Reading an antibody interface with a PaaD-like protein

The starting design was an antibody Fv seated mainly on the loops of its target, a PaaD-like protein (DUF59) from Methanosarcinaceae involved in Fe-S cluster assembly.

Target: MRGDGTIVTKEEVIEVLKTCYDPEIPINIIDLGLVYGVEVERDRVQIKMTLTMPGCPMGELIIENVKRKVEAIEGVKEAKIELVWDPPWTPERISEEAMKRITK

Starting design: VH: EVQLVQSGAEVKKPGESLKISCKGSGYKVTVYYIGWVRQMPGKGLEWMGMILMLLSITRYSPSFQGQVTISADKSITTAYLQWSSLKASDTAMYYCARDPNQLPPGSTAPWGQGTLVTVSS VL: DIVMTQTPLSSPVTLGQPASISCRSSQSLQQYDGTTFLSWLQQRPGQPPRLLIYKASNRASGVPDRFSGSGAGTDFTLKISRVEAEDVGVYYCMQTYQMPLTFGGGTKVEIK

A model of the two together, with the target as the first chain:
């Protein structure tokens, strides 16, 4: 709970996630389609996400950065990242807007 | 039908360049990884690297980094494996294959029919 | 690199009898969600490899149900419940957990 008595919103978490990037693709993890779900329960956030491939050497760093940035949101006590591989990520999950920038 | 079709066999001399191809069809080829695999005569399989055509993401096995170039032309759904200067030790069968990690249940990942490369004096 | 070790190197089998092939990885191929990045390939004589099993236990489309895969972590098994003449060939395990992707050394299945 924050100093003004409000609870962090899912939308606030998503905006922070838009500041997290894949190290090899200069697209944030929301636009890249890596985030499968965000749940907020009072001061706890759960994030279901994947990576562009299982063998990505920077995968742990991406996860640690996401956790750190989300836990830095006022009113968030804990962020848990659930890394999943089903359904597998494909470029079809890239946002329409980001895809237009890639294909121009 | 989901398939990968490779270019024909090659007979080359040491020092010559070569580019072989792998054309995918029957699925959204550019959004799935395609790998290259070497099989030396009478030997097992060796992963050389892979490419995701849509985003031009390439990965190489350390054993092949700097030895070959993996590329693609996404407009014709075709991946390439290229040598700038062939060696006799490059004599092998070369396969392309779709990576199975992105498969949904009840599907399959095709392998190409192979391209035999023979390098001799 | 993840080392994949297959046993046996050769498996002569009587038609209609089962065959069992083992594969061991030098480290776990299993992610947090339980997904296991292990595949099995069949290479019949003179043919390209063919995907049999992916993610340890999923049969690829068109693969007969006499083929089954099992295992988690570092120890994996491919079973053929009743070997047929068409099953002759070399079988490879392959890990797709991390790069470089690596294969086992192969197991030759043959009719005795």
């Amino acid at each position: 709970m924050r100093g003004d008595g409000t609870i962090v919103t899912k939308e606030e978490v998503i905006e922070v996630l838009k500041t997290c990037y894949d190290p090899e693709i200069p697209i944030n993890i929301i636009d890249l389609g890596l985030v499968y779900g965000v749940e907020v329960e009072r001061d706890r956030v759960q994030i279901k996400m994947t990576l562009t491939m299982p063998g990505c050497p920077m995968g742990e760093l991406i996860i640690e950065n996401v956790k750190r940035k989300v836990e830095a949101i006022e009113g968030v006590k804990e962020a848990k990242i659930e890394l999943v591989w089903d359904p597998p990520w494909t470029p079809e999950r890239i946002s329409e807007e980001a895809m237009k920038r890639i294909t121009k | 039908e989901v398939q990968l079709v490779q270019s024909g066999a090659e007979v080359k001399k040491p020092g010559e360049s070569l580019k072989i191809s792998c054309k995918g069809s029957g699925y959204k080829v550019t959004v799935y990884y395609i790998g290259w695999v070497r099989q030396m005569p009478g030997k097992g399989l060796e992963w050389m690297g892979m490419i995701l055509m849509l985003l031009s993401i390439t990965r190489y096995s350390p054993s092949f980094q700097g030895q070959v170039t993996i590329s693609a032309d996404k407009s014709i759904t075709t991946a390439y494996l290229q040598w700038s200067s062939l060696k006799a030790s490059d004599t092998a069968m070369y396969y392309c294959a779709r990576d199975p990690n992105q498969l949904p249940p009840g599907s399959t990942a095709p392998w190409g029919q192979g391209t035999l490369v023979t390098v001799s004096s | 690199d993840i080392v994949m070790t297959q046993t046996p190197l050769s498996s002569p089998v009587t038609l209609g009898q089962p065959a069992s092939i083992s594969c061991r990885s030098s480290q776990s191929l299993q992610q947090y969600d339980g997904t296991t990045f292990l595949s099995w390939l069949q290479q019949r004589p003179g043919q390209p490899p063919r995907l049999l099993i992916y993610k340890a236990s999923n049969r690829a489309s068109g693969v007969p149900d006499r083929f089954s895969g099992s295992g988690a972590g570092t120890d994996f098994t491919l079973k053929i419940s009743r070997v047929e003449a068409e099953d002759v060939g070399v079988y490879y395990c392959m890990q797709t957990y991390q790069m470089p992707l690596t294969f086992g050394g192969g197991t030759k299945v043959e009719i005795k």

Residues are numbered sequentially along each chain, with binder positions marked VH or VL. All structures were modeled, so every binding effect here is a prediction rather than a measurement.

CDR-H1 and CDR-H2 covered target Pro91 and its neighbors, while VH Lys28 and VH Arg59 formed salt bridges with target Glu92 and Glu24, respectively. CDR-L1 gathered around target Trp85. Both chains met target Met53, through VH Tyr33 and VL Met99. Each trial was built on the best design so far, the incumbent, and compared with it.

With VH Gln102 to Trp and VH Leu103 to Ile in place, the binder was predicted to fall far behind the starting design. In CDR-H3, the glutamine had hydrogen-bonded to the backbone of target Trp89, and the leucine had grazed target Pro88. The variant could not be placed reliably, so neither substitution could be singled out.

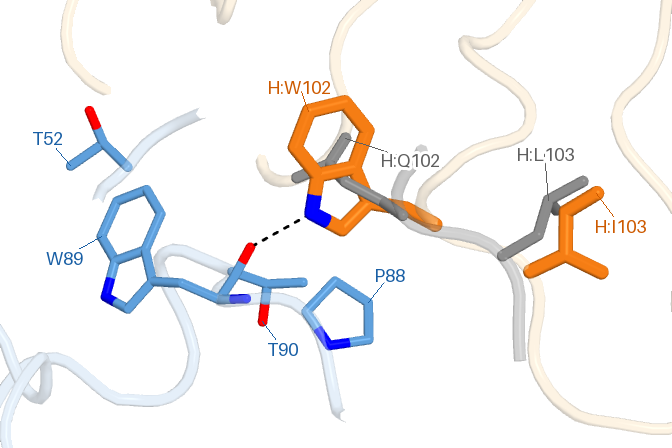
VH Gln102 to Trp and VH Leu103 to Ile near target Pro88 and Trp89, with old side chains gray, new ones orange and target residues blue. Only one of the repeated predictions is pictured each time, with dashes for its possible hydrogen bonds; the text follows the consensus of the predictions, so the two can differ.

For VL Asp33 to Phe, predicted affinity stayed about level. The CDR-L1 aspartate had rested against target Val84 and Trp85 and hydrogen-bonded to the latter's backbone. Phenylalanine lay against target Glu82 and Leu83 instead, perhaps an even exchange. The incumbent kept its aspartate.

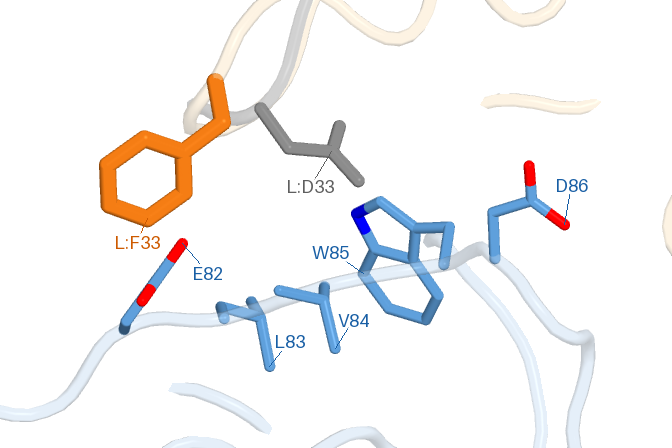
VL Asp33 to Phe beside target Glu82, Leu83, Val84 and Trp85.

When the binder took VL Thr96 to Gly and VL Gln98 to Glu, its complex was expected to form more readily. These CDR-L3 positions only brushed target Pro54 and Gly55, before and after, although VH Leu55 gained contact with target Pro91. The contacts offered no clear explanation. Both substitutions were carried forward.

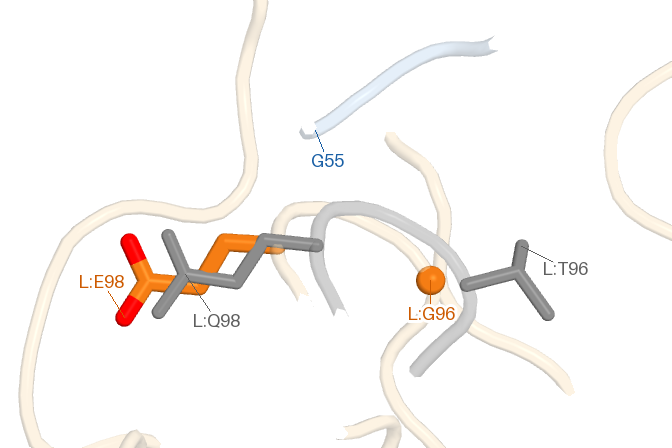
VL Thr96 to Gly and VL Gln98 to Glu near target Gly55.

Checked by computation, VL Leu101 to Tyr looked like an upgrade. Leucine had made no lasting contact from this CDR-L3 position, whereas tyrosine hydrogen-bonded to the backbone of target Pro54. Its longer reach and hydroxyl probably supplied an extra anchor, and it joined the incumbent.

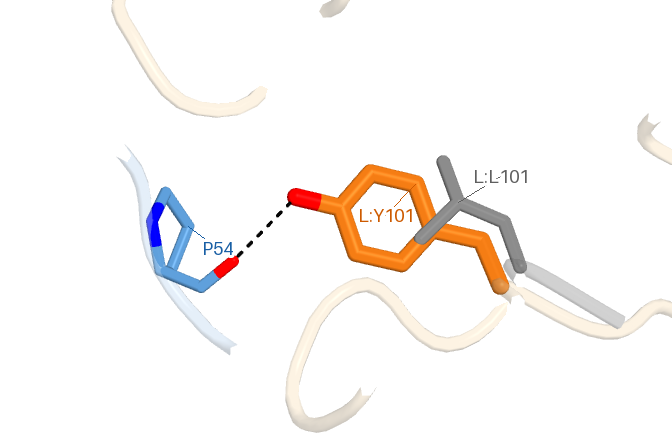
VL Leu101 to Tyr beside target Pro54.

With VL Gly96 to Ser in place, the modeled binder underperformed the incumbent. Neither residue did more than skim target Pro54, but nearby VL Met99 lost its packing and backbone hydrogen bond with target Gly55. Even a small side chain may have shifted CDR-L3, and glycine stayed.

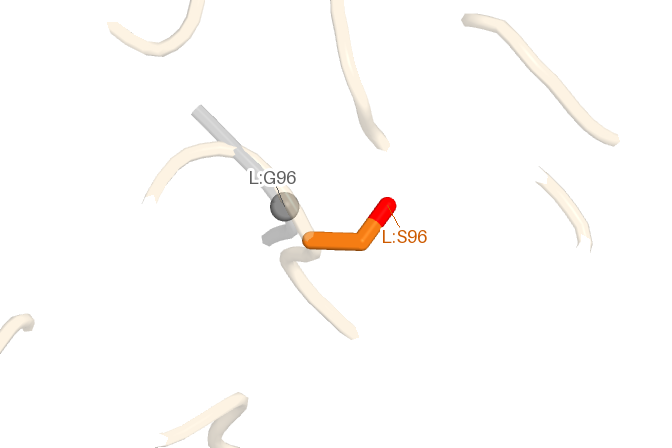
VL Gly96 to Ser, with no target residue close enough to draw.

After VH Gln102 to Asn, computed affinity was essentially retained. The shorter amide preserved the hydrogen bond to the backbone of target Trp89 and added contact with target Pro88. Either amide seemed to suit the site, and the incumbent kept glutamine.

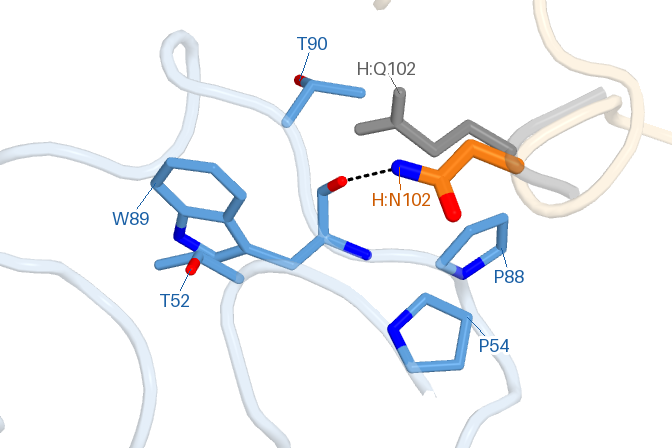
VH Gln102 to Asn among target Pro54, Pro88 and Trp89.

Given VH Leu55 to Phe, the complex was predicted to form far less readily. This CDR-H2 leucine had nestled against target Ile94 and Ile102. Phenylalanine kept both and added target Ile25 and Pro91, but VH Leu52 lost target Trp89. The larger ring may have displaced its neighbors, a reminder that touching more residues need not mean fitting better.

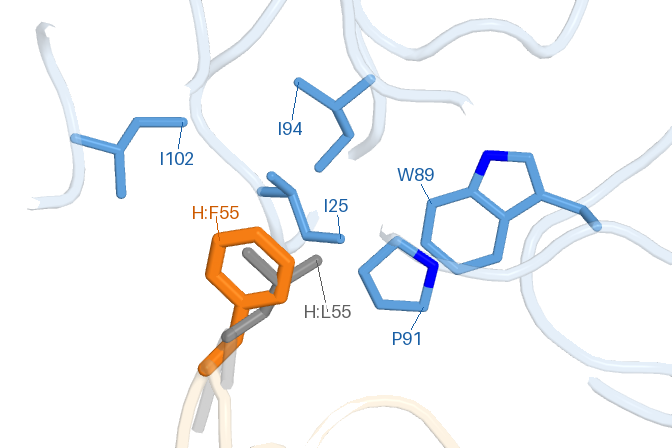
VH Leu55 to Phe among target Ile25, Pro91, Ile94 and Ile102.

On modeling, VL Met99 to Thr looked like a downgrade. Methionine had lain along target Met53 and Gly55, its backbone hydrogen-bonded to that of the glycine. Threonine scarcely reached target Met53, suggesting that a short, branched side chain could not span the gap from CDR-L3.

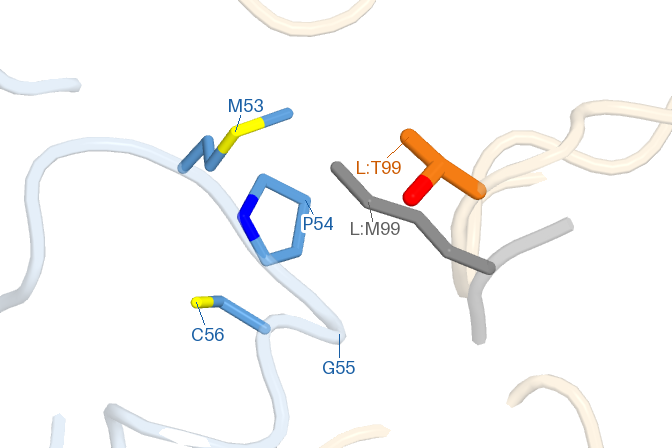
VL Met99 to Thr beside the target loop from Met53 to Cys56.

Carrying VH Tyr33 to Met, the binder was predicted to trail the incumbent badly. Methionine still met target Met53 from CDR-H1 but lacked tyrosine's hydrogen bond to the backbone of target Thr52. VL Tyr101 also lost its bond to target Pro54. Hydrophobic contact alone seemed insufficient to seat this loop.

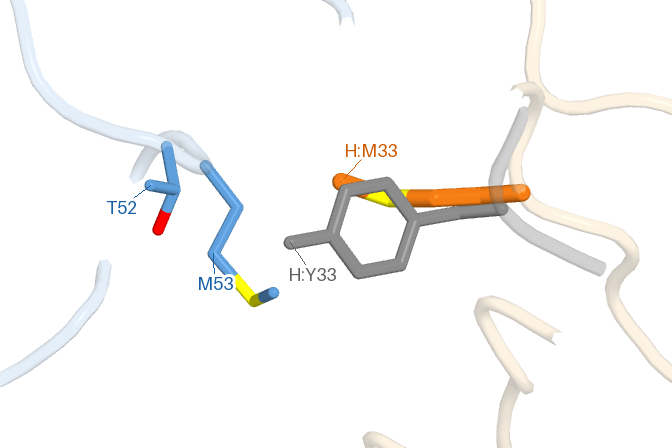
VH Tyr33 to Met beside target Thr52 and Met53.

For VH Leu54 to Ser, predicted affinity diminished. The CDR-H2 leucine had bridged target Pro91 and Met99, both in helices, while serine reached only the proline. The small polar side chain probably left part of this hydrophobic surface uncovered.

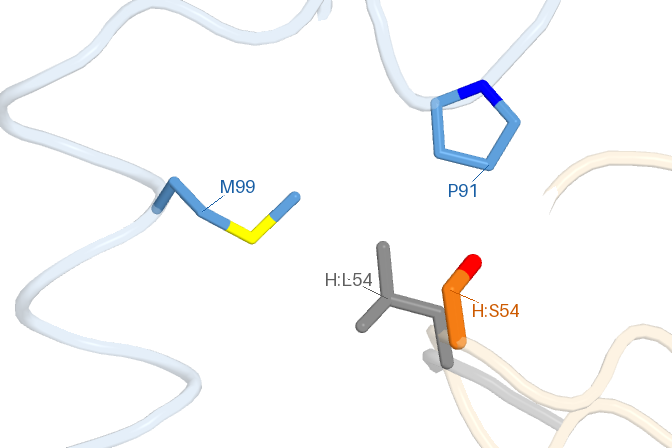
VH Leu54 to Ser near target Pro91 and Met99.

When the binder underwent VL Gln31 to Asp, its complex was expected to form less readily. Both CDR-L1 residues touched target Trp85 and hydrogen-bonded to it, so the local contacts did not explain the decline. Adding a negative charge near VL Asp33 was one possible cost.

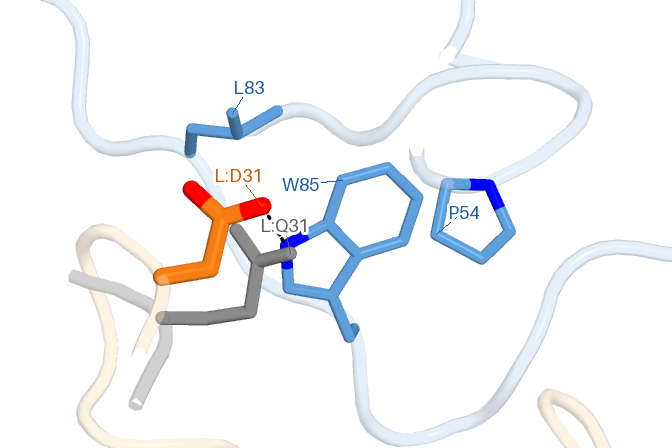
VL Gln31 to Asp near target Pro54, Leu83 and Trp85.

Modeled together, VH Arg59 to Met and VL Asp33 to Tyr looked like a severe downgrade. In CDR-H2, methionine kept contact with target Met53 but gave up the salt bridge to target Glu24. Tyrosine lost the aspartate's hold on target Val84 and Trp85 and found no stable replacement. Both chains thus shed polar anchors, and the pair was dropped.

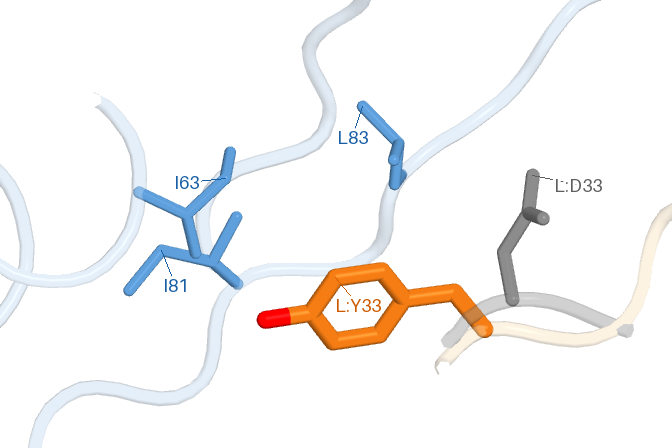
VL Asp33 to Tyr with target Ile63, Ile81 and Leu83, the old binder overlaid on the new pose.

With VH Val31 to Tyr in place, the design was predicted to outbind the incumbent. By this stage the CDR-H1 valine touched only target Pro91, whereas tyrosine covered Glu92 as well. VH Leu54 also gained target Ile102, and VH Leu55 gained target Ile25. The broad ring plausibly settled VH against the helical surface, and it was carried forward.

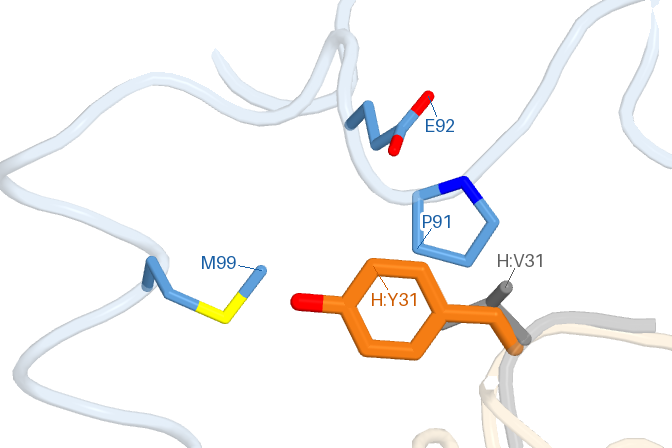
VH Val31 to Tyr near target Pro91, Glu92 and Met99.

After VL Gly96 to Val, computed affinity fell sharply. Contact with target Pro54 remained marginal, but VH Tyr33 lost its hydrogen bond to target Thr52, and other VH contacts with target Pro54 and Cys56 disappeared. Alongside the serine trial, this suggested a need for glycine's small size or backbone freedom.

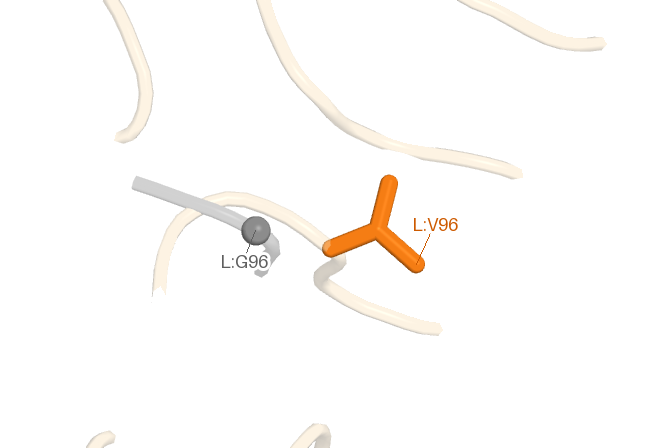
VL Gly96 to Val, with no target residue near enough to show.

Given VH Tyr31 to Arg, the complex was expected to form much less readily. Arginine still touched target Pro91 and replaced the ring's packing against target Glu92 with a salt bridge, while CDR-H2 lost contacts with target Ile25, Met53 and Cys56. Pairing charges apparently could not make up for the altered fit.

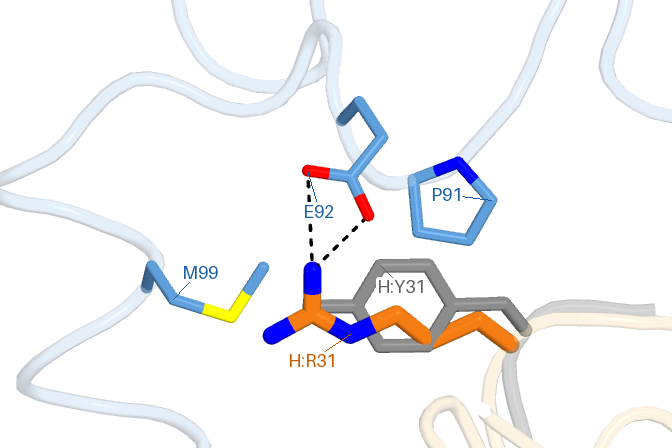
VH Tyr31 to Arg near target Pro91, Glu92 and Met99.

Checked by computation, VH Tyr31 to Val with VH Leu54 to Ile looked like a large downgrade. Both positions kept target Pro91, but valine lost target Glu92, and isoleucine exchanged target Met99 and Ile102 for Thr103. Valine had already ranked below tyrosine and likely contributed, while the effect of isoleucine was not isolated.

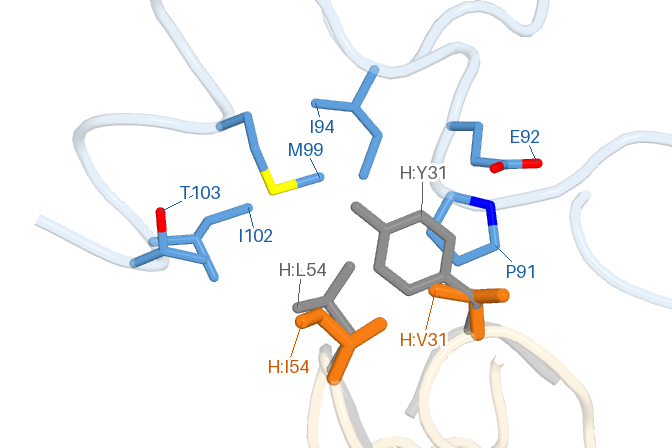
VH Tyr31 to Val and VH Leu54 to Ile near target Pro91, Glu92, Met99, Ile102 and Thr103.

With VL Asp33 to Tyr alone, the modeled binder underperformed the incumbent. Tyrosine surrendered the contacts with target Val84 and Trp85, including the backbone hydrogen bond, and merely grazed target Glu82. Unlike phenylalanine in the starting design, it found little compensating packing, which may explain their different outcomes.

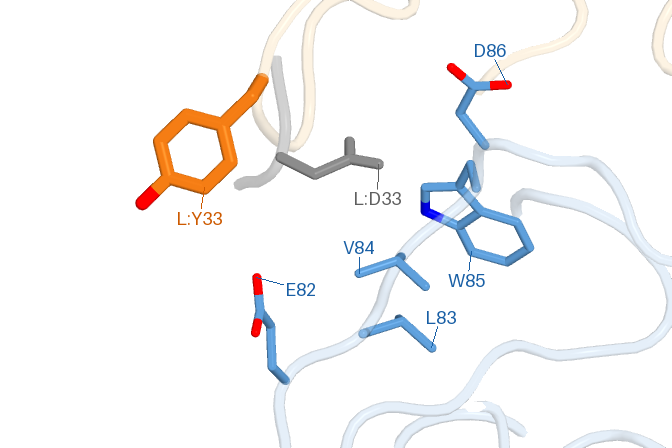
VL Asp33 to Tyr beside target Glu82, Val84 and Trp85.

The best design overall combined VH Val31 to Tyr, VL Thr96 to Gly, VL Gln98 to Glu and VL Leu101 to Tyr, and it was predicted to bind far better than the start.

Final design: VH: EVQLVQSGAEVKKPGESLKISCKGSGYKVTYYYIGWVRQMPGKGLEWMGMILMLLSITRYSPSFQGQVTISADKSITTAYLQWSSLKASDTAMYYCARDPNQLPPGSTAPWGQGTLVTVSS VL: DIVMTQTPLSSPVTLGQPASISCRSSQSLQQYDGTTFLSWLQQRPGQPPRLLIYKASNRASGVPDRFSGSGAGTDFTLKISRVEAEDVGVYYCMQGYEMPYTFGGGTKVEIK

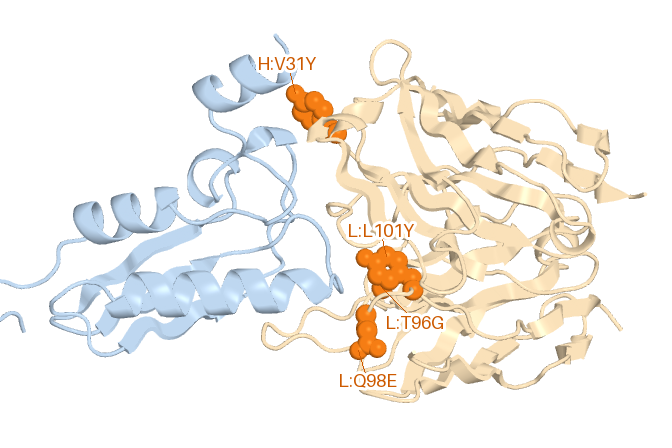
The final complex, with the target pale blue, the binder pale orange and side chains that differ from the start as orange spheres.

Across the target's helical patch around Pro91, the predictions favored closely fitted packing, with tyrosine at VH 31 and leucines at VH 54 and 55. Along the target loop from Thr52 to Cys56, they favored hydrogen-bonding tyrosines at VH 33 and VL 101, a long methionine at VL 99 and glycine at VL 96. Around target Trp85, they supported VL Gln31 and VL Asp33, although phenylalanine matched the latter in the starting design. Either amide served at VH 102. The best design also kept the salt bridges from VH Lys28 and VH Arg59, neither tested alone.

The predictions argued against adding bulk at VL 96 or VH 55, placing small polar residues at VH 54 or VL 99, and introducing arginine at VH 31 or aspartate at VL 31. They also disfavored giving up a hydrogen bond to the target's backbone without a compensating contact.